# Editing a nanobody against a plant cysteine proteinase inhibitor

The target is a cysteine proteinase inhibitor from a flowering plant (Mesangiospermae), and the sequence used may represent a single domain. The binder is a 122-residue nanobody, and both chains are numbered sequentially rather than by an antibody scheme. Every structure and binding outcome here is a computational prediction, not an experimental measurement.

Target sequence: MLQAVATNDPVVQDAADHAVKTIQQRSNSLLPYELKEIVHANAEVLEDFAKLNMVLKVKRGDKEEKFEVEVHHKNEGTYHVNHMEQDHS

Starting nanobody: QVQLVESGGGLVQPGGSLRLSCAASGFTISTYDMGWYRQAPGKQRELVARFDTGGSTNYADSVKGRFTISGDNAKNTVYLQMNSLKPEDTAVYYCNAVRRISSNPLLAFEYWGQGTQVTVSS

Predicted complex (target, then binder):
Amino acid sequence: MLQAVATNDPVVQDAADHAVKTIQQRSNSLLPYELKEIVHANAEVLEDFAKLNMVLKVKRGDKEEKFEVEVHHKNEGTYHVNHMEQDHS
Amino acid sequence: QVQLVESGGGLVQPGGSLRLSCAASGFTISTYDMGWYRQAPGKQRELVARFDTGGSTNYADSVKGRFTISGDNAKNTVYLQMNSLKPEDTAVYYCNAVRRISSNPLLAFEYWGQGTQVTVSS
């Protein structure tokens, strides 16, 4: 069952930072992506990983972009972006 | 697949010693709070010994000075050295691993082993 998690929680911040690195890595942009805001976060602990669903506002140059991400916090302590989608609405 | 497998239990006379092992797979013990609990027939499960990732240890008063918890990261195994055993130490001993991932206490990985029987009898 997904649980709301405070956006200032270190696990949420770490997962968001990882997601921004993944966004940067997948882009062909020479401009850096910077995390501007974690809009909200939910988490659920499964047997082998915790699933974190987040909505992120990022900045690339002058532009603000919004992403919906699902990040897995593996039981060994690493993060993996399972899904991300840019919100164009 | 996460597993905790206890071993080393058995029958021992009062005053004797045993060393319990808890072999972990599917995670690295150095990133978890690791512990031993025990449950005697008709009693609730109780903490015996625990260490956290910061190196702090905690022992039940009834075992202080007699039991020692330790870990071997290379073997991914946690031990309980039990000395000066008494009949009241008779119980099933369980290995436990916990990793909290958030200040929300519901968000934690927690695993239990199957248990190993320790019987202290003359």
């Amino acid at each position: 069952m997904l649980q709301a998690v405070a956006t200032n929680d270190p696990v949420v911040q770490d997962a968001a930072d990882h997601a921004v690195k993944t966004i940067q890595q997948r882009s062909n942009s020479l401009l850096p992506y910077e995390l501007k805001e974690i809009v909200h976060a939910n988490a659920e602990v499964l047997e082998d990983f915790a699933k974190l669903n987040m909505v992120l506002k990022v900045k690339r140059g002058d532009k603000e972009e919004k992403f919906e991400v699902e990040v897995h916090h593996k039981n060994e302590g690493t993060y993996h972006v399972n899904h991300m989608e840019q919100d164009h609405s | 697949q996460v597993q905790l497998v206890e071993s080393g239990g058995g029958l021992v006379q009062p005053g004797g010693s045993l060393r319990l092992s808890c072999a972990a797979s599917g995670f690295t013990i150095s990133t978890y709070d690791m512990g031993w609990y025990r449950q005697a027939p008709g009693k609730q499960r109780e903490l015996v010994a625990r260490f956290d990732t910061g190196g702090s240890t905690n022992y039940a008063d009834s075992v202080k000075g007699r039991f020692t918890i330790s870990g071997d990261n290379a073997k991914n195994t946690v031990y309980l050295q039990m000395n000066s055993l008494k009949p009241e130490d008779t119980a099933v001993y369980y290995c436990n691993a916990v990793r909290r991932i958030s200040s929300n206490p519901l968000l934690a990985f927690e695993y239990w082993g199957q248990g190993t029987q320790v019987t202290v009898s003359s």

The site spans the target's N-terminal segment around Gln3 and Asp9, the strands and loop from Ala43 to Ala50, and the stretch from His73 to Gly77. It offers small hydrophobic side chains, acidic groups and exposed backbone. The starting nanobody reaches it mainly through CDR3, with CDR1 beside the target's Asn75. Each step edits the best design so far and is compared with it.

## Step 1: S102T, L107Q and Y111Q

In the binder's CDR3, Ser102 hydrogen-bonds to the target's Asp9, Leu107 packs against Ala43 and Val45, and Tyr111 hydrogen-bonds to the Glu47 backbone. Together the edits are strongly disfavored by the calculation and are dropped. No reliable pose emerges. A polar glutamine may suit the hydrophobic patch poorly, but any of the edits could be responsible.

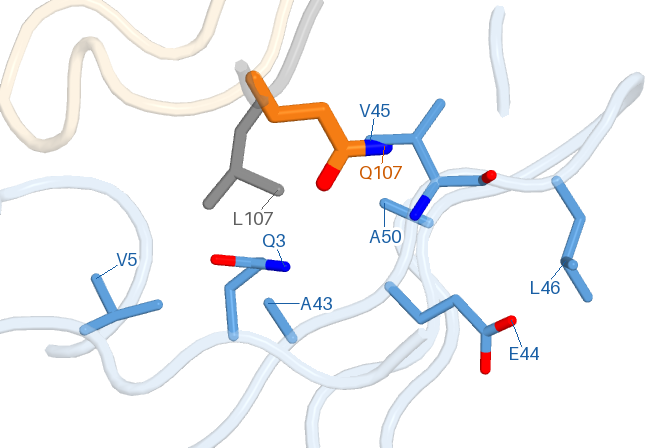
L107Q overlaid on the earlier pose near Ala43 and Val45, with the old side chain gray, the new one orange and target residues blue. Each close-up shows one of several predicted models, with close polar atoms joined by dashes; some don't hold up in repeat predictions, and the text doesn't count them.

## Step 2: Y32R, S103A and F109L

Tyr32 in CDR1 hydrogen-bonds to the backbone of the target's Asn75. In CDR3, Ser103 bonds to Asp9, while Phe109 lies against Val45, Phe49, Ala50, Lys74 and Asn75. This variant is a much poorer predicted binder and cannot be placed with confidence. It gives up two aromatic rings and a hydroxyl at once, so the cause is unresolved.

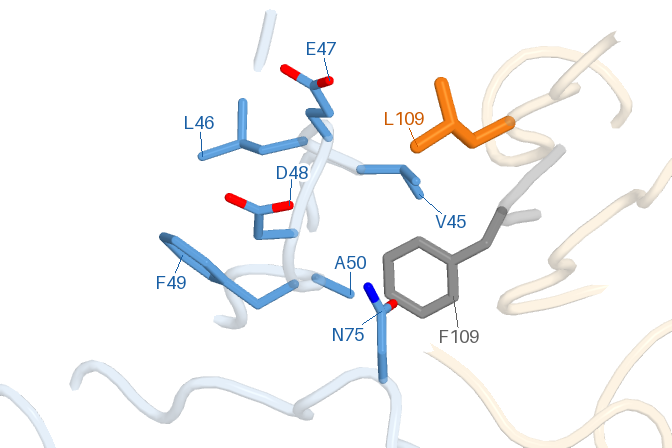
F109L beside target residues Val45, Phe49, Ala50 and Asn75.

## Step 3: Y32K

The binder's Tyr32, with its bond to the Asn75 backbone, now changes alone. Lysine is expected to reduce affinity, and the starting design stays. The pose is uncertain, but a flexible, charged chain may be a poor substitute for a ring at this edge of the interface.

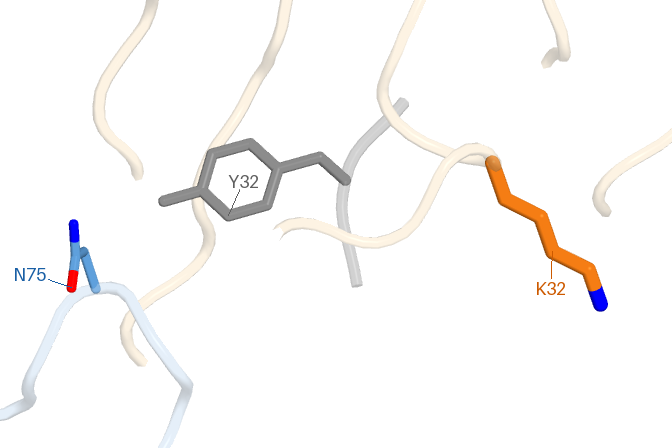
Y32K overlaid on the earlier pose beside the target's Asn75.

## Step 4: G26N, S102N and L106F

The backbone of Gly26 in CDR1 bonds to the target's Asn75. In CDR3, Ser102 bonds to Asp9 and Leu106 rests against Gln3. The combination is computed to be highly unfavorable and yields no dependable pose. Every replacement is larger than the original, so crowding is possible, though untested at any one position.

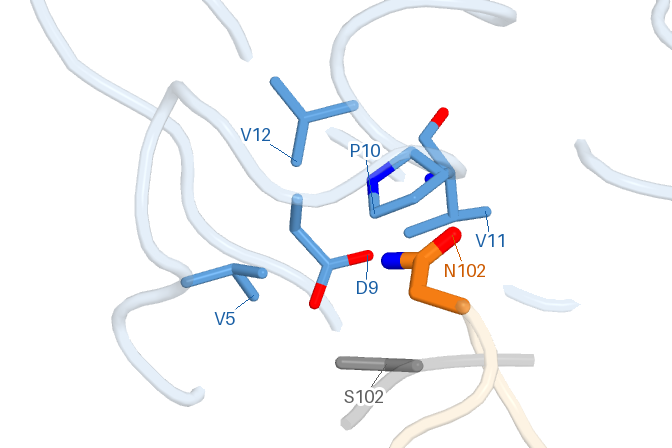
S102N overlaid on the earlier pose near the target's Asp9, Pro10 and Val11.

## Step 5: R99H and Y111E

Arg99 in CDR3 only grazes the target's His73, Asn75, Glu76 and Gly77, while Tyr111 bonds to the Glu47 backbone. The pair is disfavored by the calculation, with no trustworthy pose. Both edits make the binder more negative near target glutamates, which could be repulsive.

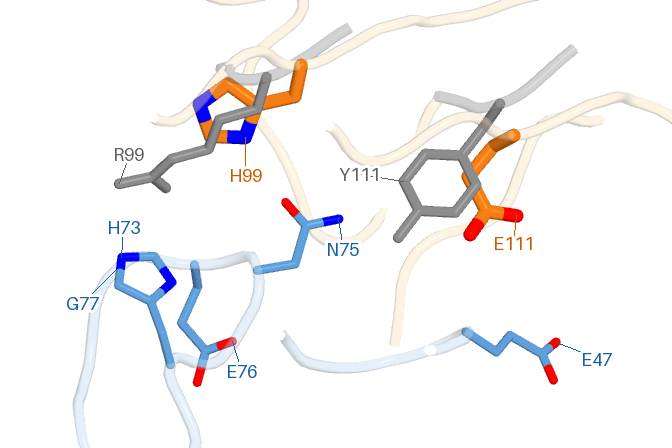
R99H and Y111E with target residues Glu47, His73, Asn75 and Glu76.

## Step 6: V98A, I101F and L107P

Within CDR3, Val98 has no consistent target contact, Ile101 lightly brushes Asp9, Val11, Val45, Ala50 and His73, and Leu107 packs against Ala43 and Val45. The edits are expected to reduce affinity sharply and are discarded. The pose is unresolved. Proline could distort the loop and phenylalanine could crowd the interface, but their effects cannot be separated.

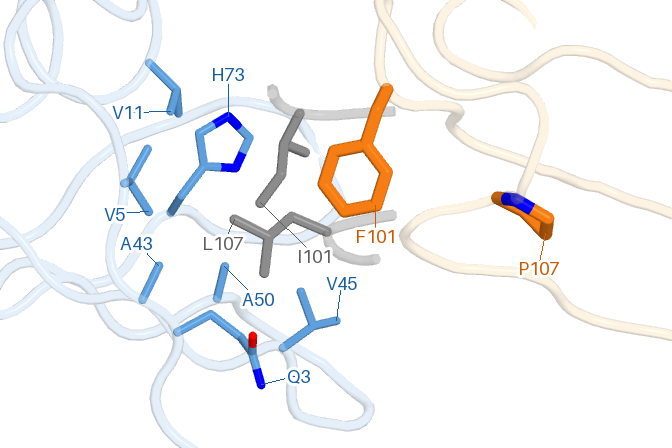
I101F and L107P overlaid on the earlier pose near the target's Val11, Ala43, Val45 and His73.

## Step 7: F109A

The binder's Phe109 bridges two parts of the target, touching Val45, Phe49 and Ala50 as well as Lys74 and Asn75. Alanine makes a far poorer predicted binder, with no settled pose. Because the edit stands alone, it suggests that the ring is an anchor whose space a methyl group cannot fill.

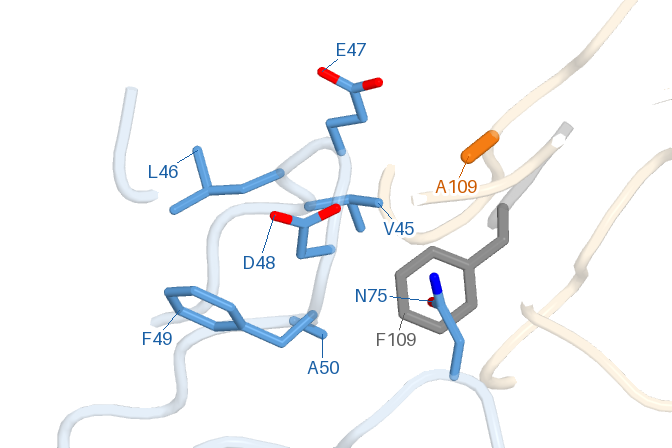
F109A with target residues Val45, Phe49, Ala50 and Asn75.

## Step 8: F27W

Phe27 in CDR1 makes only glancing contact with the target's Asn75. Tryptophan leaves predicted binding about the same and is not kept. It finds no lasting target contact, and the binder's Leu107 loses its packing against Ala43 and Val45. The contacts do not explain why that loss carries no apparent cost.

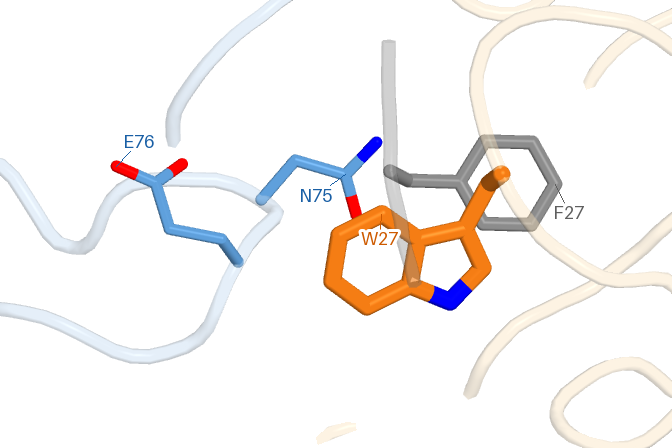
F27W near the target's Asn75 and Glu76.

## Step 9: S102W and L107F

Large aromatics replace the binder's Ser102, which bonds to Asp9, and Leu107, which sits against Ala43 and Val45. The calculation strongly disfavors the pair and finds no convincing pose. Losing the serine hydroxyl, adding bulk at either position, or both could account for it.

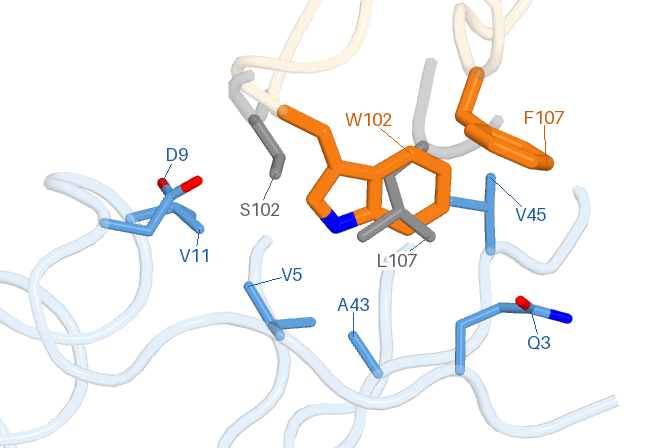
L107F and S102W overlaid on the earlier pose near the target's Asp9, Ala43 and Val45.

## Step 10: Y111E

The binder's Tyr111, which bonds to the Glu47 backbone, changes without the accompanying R99H of step 5. The edit is computed to be unfavorable and again leaves the pose uncertain. It is therefore enough by itself to do harm, probably because it trades a hydrogen-bond donor and a ring for a negative charge near Glu47.

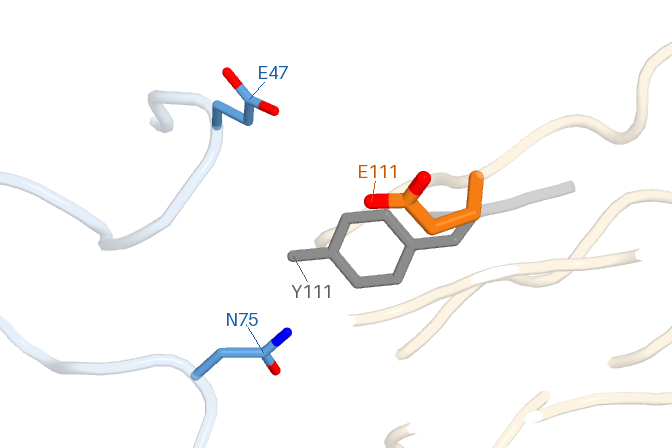
Y111E beside the target's Glu47 and Asn75.

## Step 11: T31S, P105T and F109Y

Neither Thr31 in CDR1 nor Pro105 in CDR3 touches the target consistently, whereas Phe109 packs against Val45, Phe49, Ala50, Lys74 and Asn75. This variant is a better predicted binder and becomes the best design so far, carrying all three edits forward.

Ser31 and Thr105 still make no regular contact. Tyr109 packs against Val45, Phe49, His73 and Asn75, and adds hydrogen bonds to the Ala50 and His73 backbones and to the His73 side chain. Keeping the ring while adding a hydroxyl is a plausible source of the gain, although the other edits could contribute through loop shape.

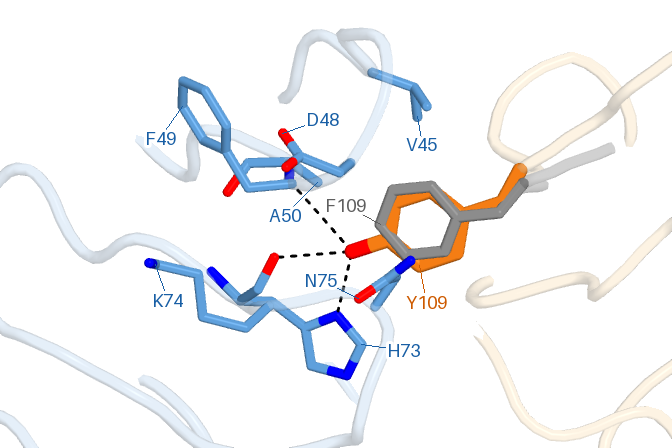
F109Y among target residues Val45, Phe49, Ala50, His73 and Asn75.

## Step 12: L107F

In the updated binder, Leu107 packs against the target's Gln3 as well as Ala43 and Val45. Phenylalanine alone is expected to reduce affinity greatly, so leucine stays. No reliable pose remains. Hydrophobicity is apparently not enough here, and a broad, rigid ring may not fit where a branched chain does.

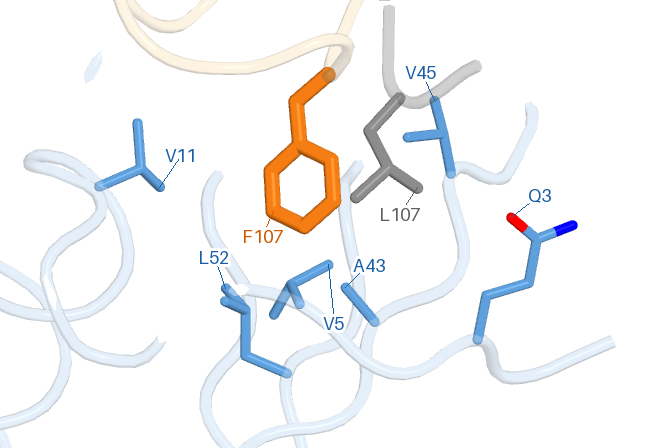
L107F near the target's Gln3, Val5, Ala43 and Val45.

## Step 13: F27Y and L107N

The binder's Phe27 skims Asn75, and Leu107 lies against Gln3, Ala43 and Val45. The pair is computed to be very unfavorable and cannot be confidently positioned. Since position 27 tolerated tryptophan earlier, the polar asparagine at 107 is the likelier cause, though it is not tested alone.

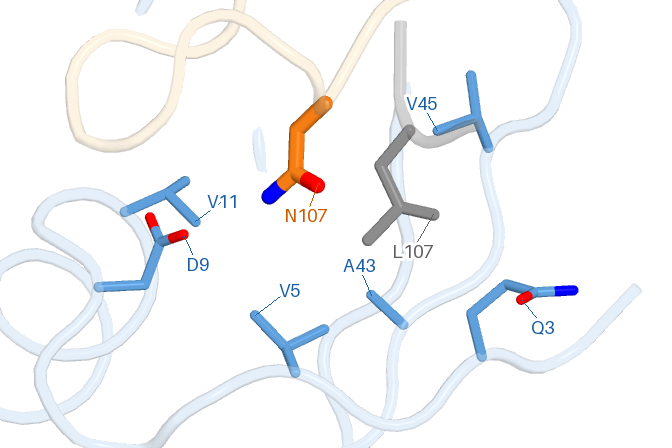
L107N overlaid on the earlier pose near the target's Gln3, Ala43 and Val45.

## Step 14: Y32F

In the best design so far, Tyr32 has only slight contact with the target's Asn75 and no longer shows its original hydrogen bond. Removing its hydroxyl is favored by the calculation, and the edit is kept.

Phe32 also just brushes Asn75, but the binder's Arg99 gains a hydrogen bond to the Glu76 backbone. The benefit may be indirect, with the plain ring helping nearby residues settle. Together with the lysine result, this suggests that the ring matters more than a polar tip.

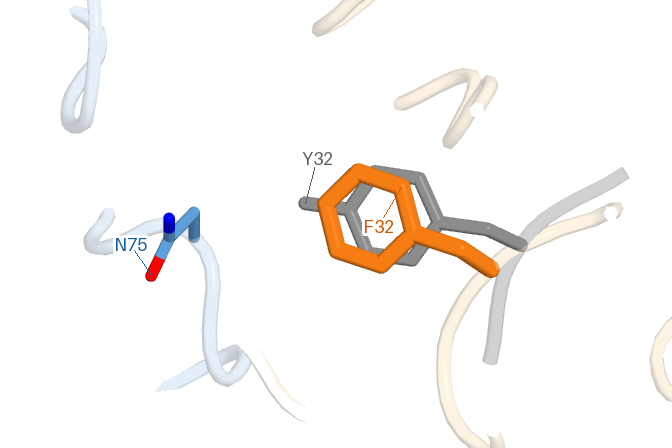
Y32F beside the target's Asn75.

## Step 15: A108K

Ala108 in CDR3 sits at the margin of the interface, lightly touching the target's Val45. Lysine is computed to be roughly neutral and is not adopted at this step. Its contact with Val45 is equally faint, which suggests that the longer chain points toward solvent.

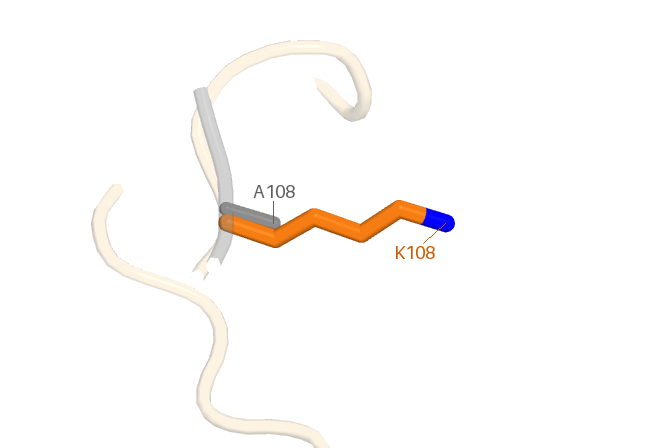
A108K, with no target residue close enough to be drawn.

## Step 16: F32Y and I101L

The binder's Phe32 grazes Asn75, and Ile101 now packs against His73. Restoring tyrosine while switching to leucine is strongly disfavored by the calculation, and neither edit is kept.

Tyr32 remains marginal, while Leu101 packs against Val45 and Ala50 in addition to His73. Elsewhere, the binder's framework residue Val2 loses its packing and backbone hydrogen bond with Glu47, and Arg99 loses its bond to Glu76. Wider local packing may come at the cost of the overall fit. Reversing step 14 probably contributes, so leucine's share is unknown.

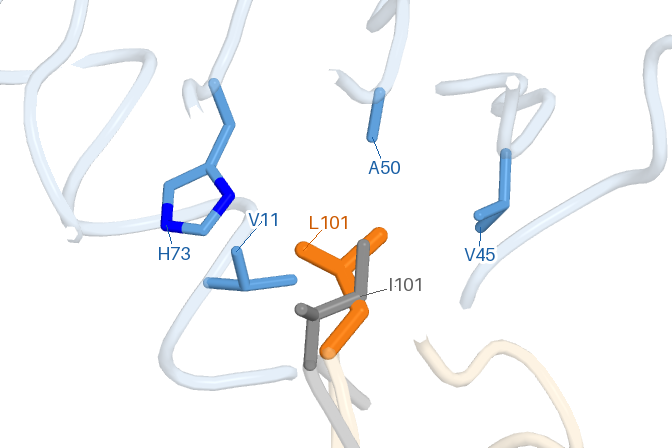
I101L with target residues Val11, Val45, Ala50 and His73.

## Step 17: R99K and A108K

The binder's Arg99 hydrogen-bonds to the backbones of Asn75 and Glu76, while Ala108 has only fleeting contact with Val45. The two lysines are expected to enhance affinity, and both are carried forward.

Lys99 keeps the Asn75 bond but not the one to Glu76, and Lys108 stays peripheral. Since A108K alone was neutral, R99K or its pairing with A108K probably provides the gain. The contacts do not explain it, and they suggest that the Glu76 bond is dispensable.

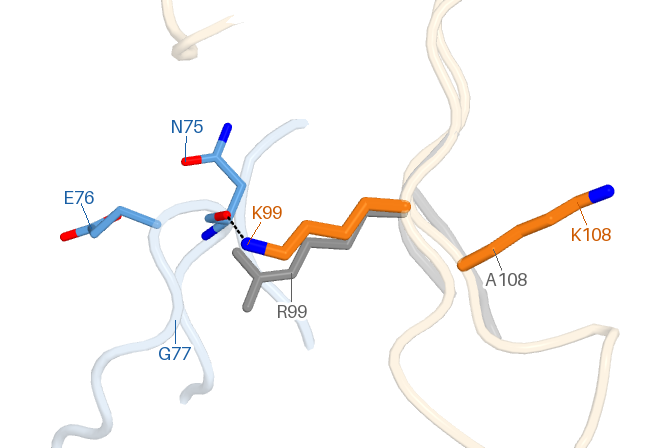
R99K and A108K, with target residues Asn75, Glu76 and Gly77.

## The resulting design

The best design overall comes from step 17 and carries T31S, Y32F, R99K, P105T, A108K and F109Y. It is a far better predicted binder than the start, although its modelled interface is only moderately confident.

Final nanobody: QVQLVESGGGLVQPGGSLRLSCAASGFTISSFDMGWYRQAPGKQRELVARFDTGGSTNYADSVKGRFTISGDNAKNTVYLQMNSLKPEDTAVYYCNAVKRISSNTLLKYEYWGQGTQVTVSS

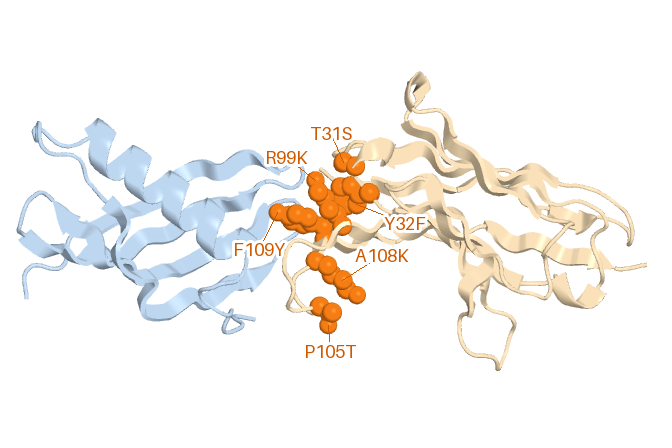
The final complex, with the target pale blue, the binder pale orange and side chains that differ from the start as orange spheres.

## What this target wants from a binder

The predictions favor an interface carried by CDR3, with an aromatic anchor at binder position 109. Tyrosine there packs between the target's Val45 and Asn75 regions and hydrogen-bonds to Ala50 and His73. They also favor leucine at 107 against Val5, Ala43 and Val45, and tyrosine at 111, which engages Glu47 and Asn75. Phenylalanine is preferred at 32, and lysine at 99, tested alongside Lys108, bonds to the Asn75 backbone.

The final model also retains the binder's Ser102 and Ser103 at Asp9, Ile101 at His73, Gly26 at Asn75 and Val2 at Glu47. These are sensible to preserve, though none is tested alone. Positions 27 and 108 appear more tolerant.

The clearest things to avoid, according to the calculation, are alanine at 109, phenylalanine at 107, glutamate at 111 and lysine at 32. Polar residues or proline at 107 and larger residues at 102 also appear only in poorer predicted binders, but always alongside other edits.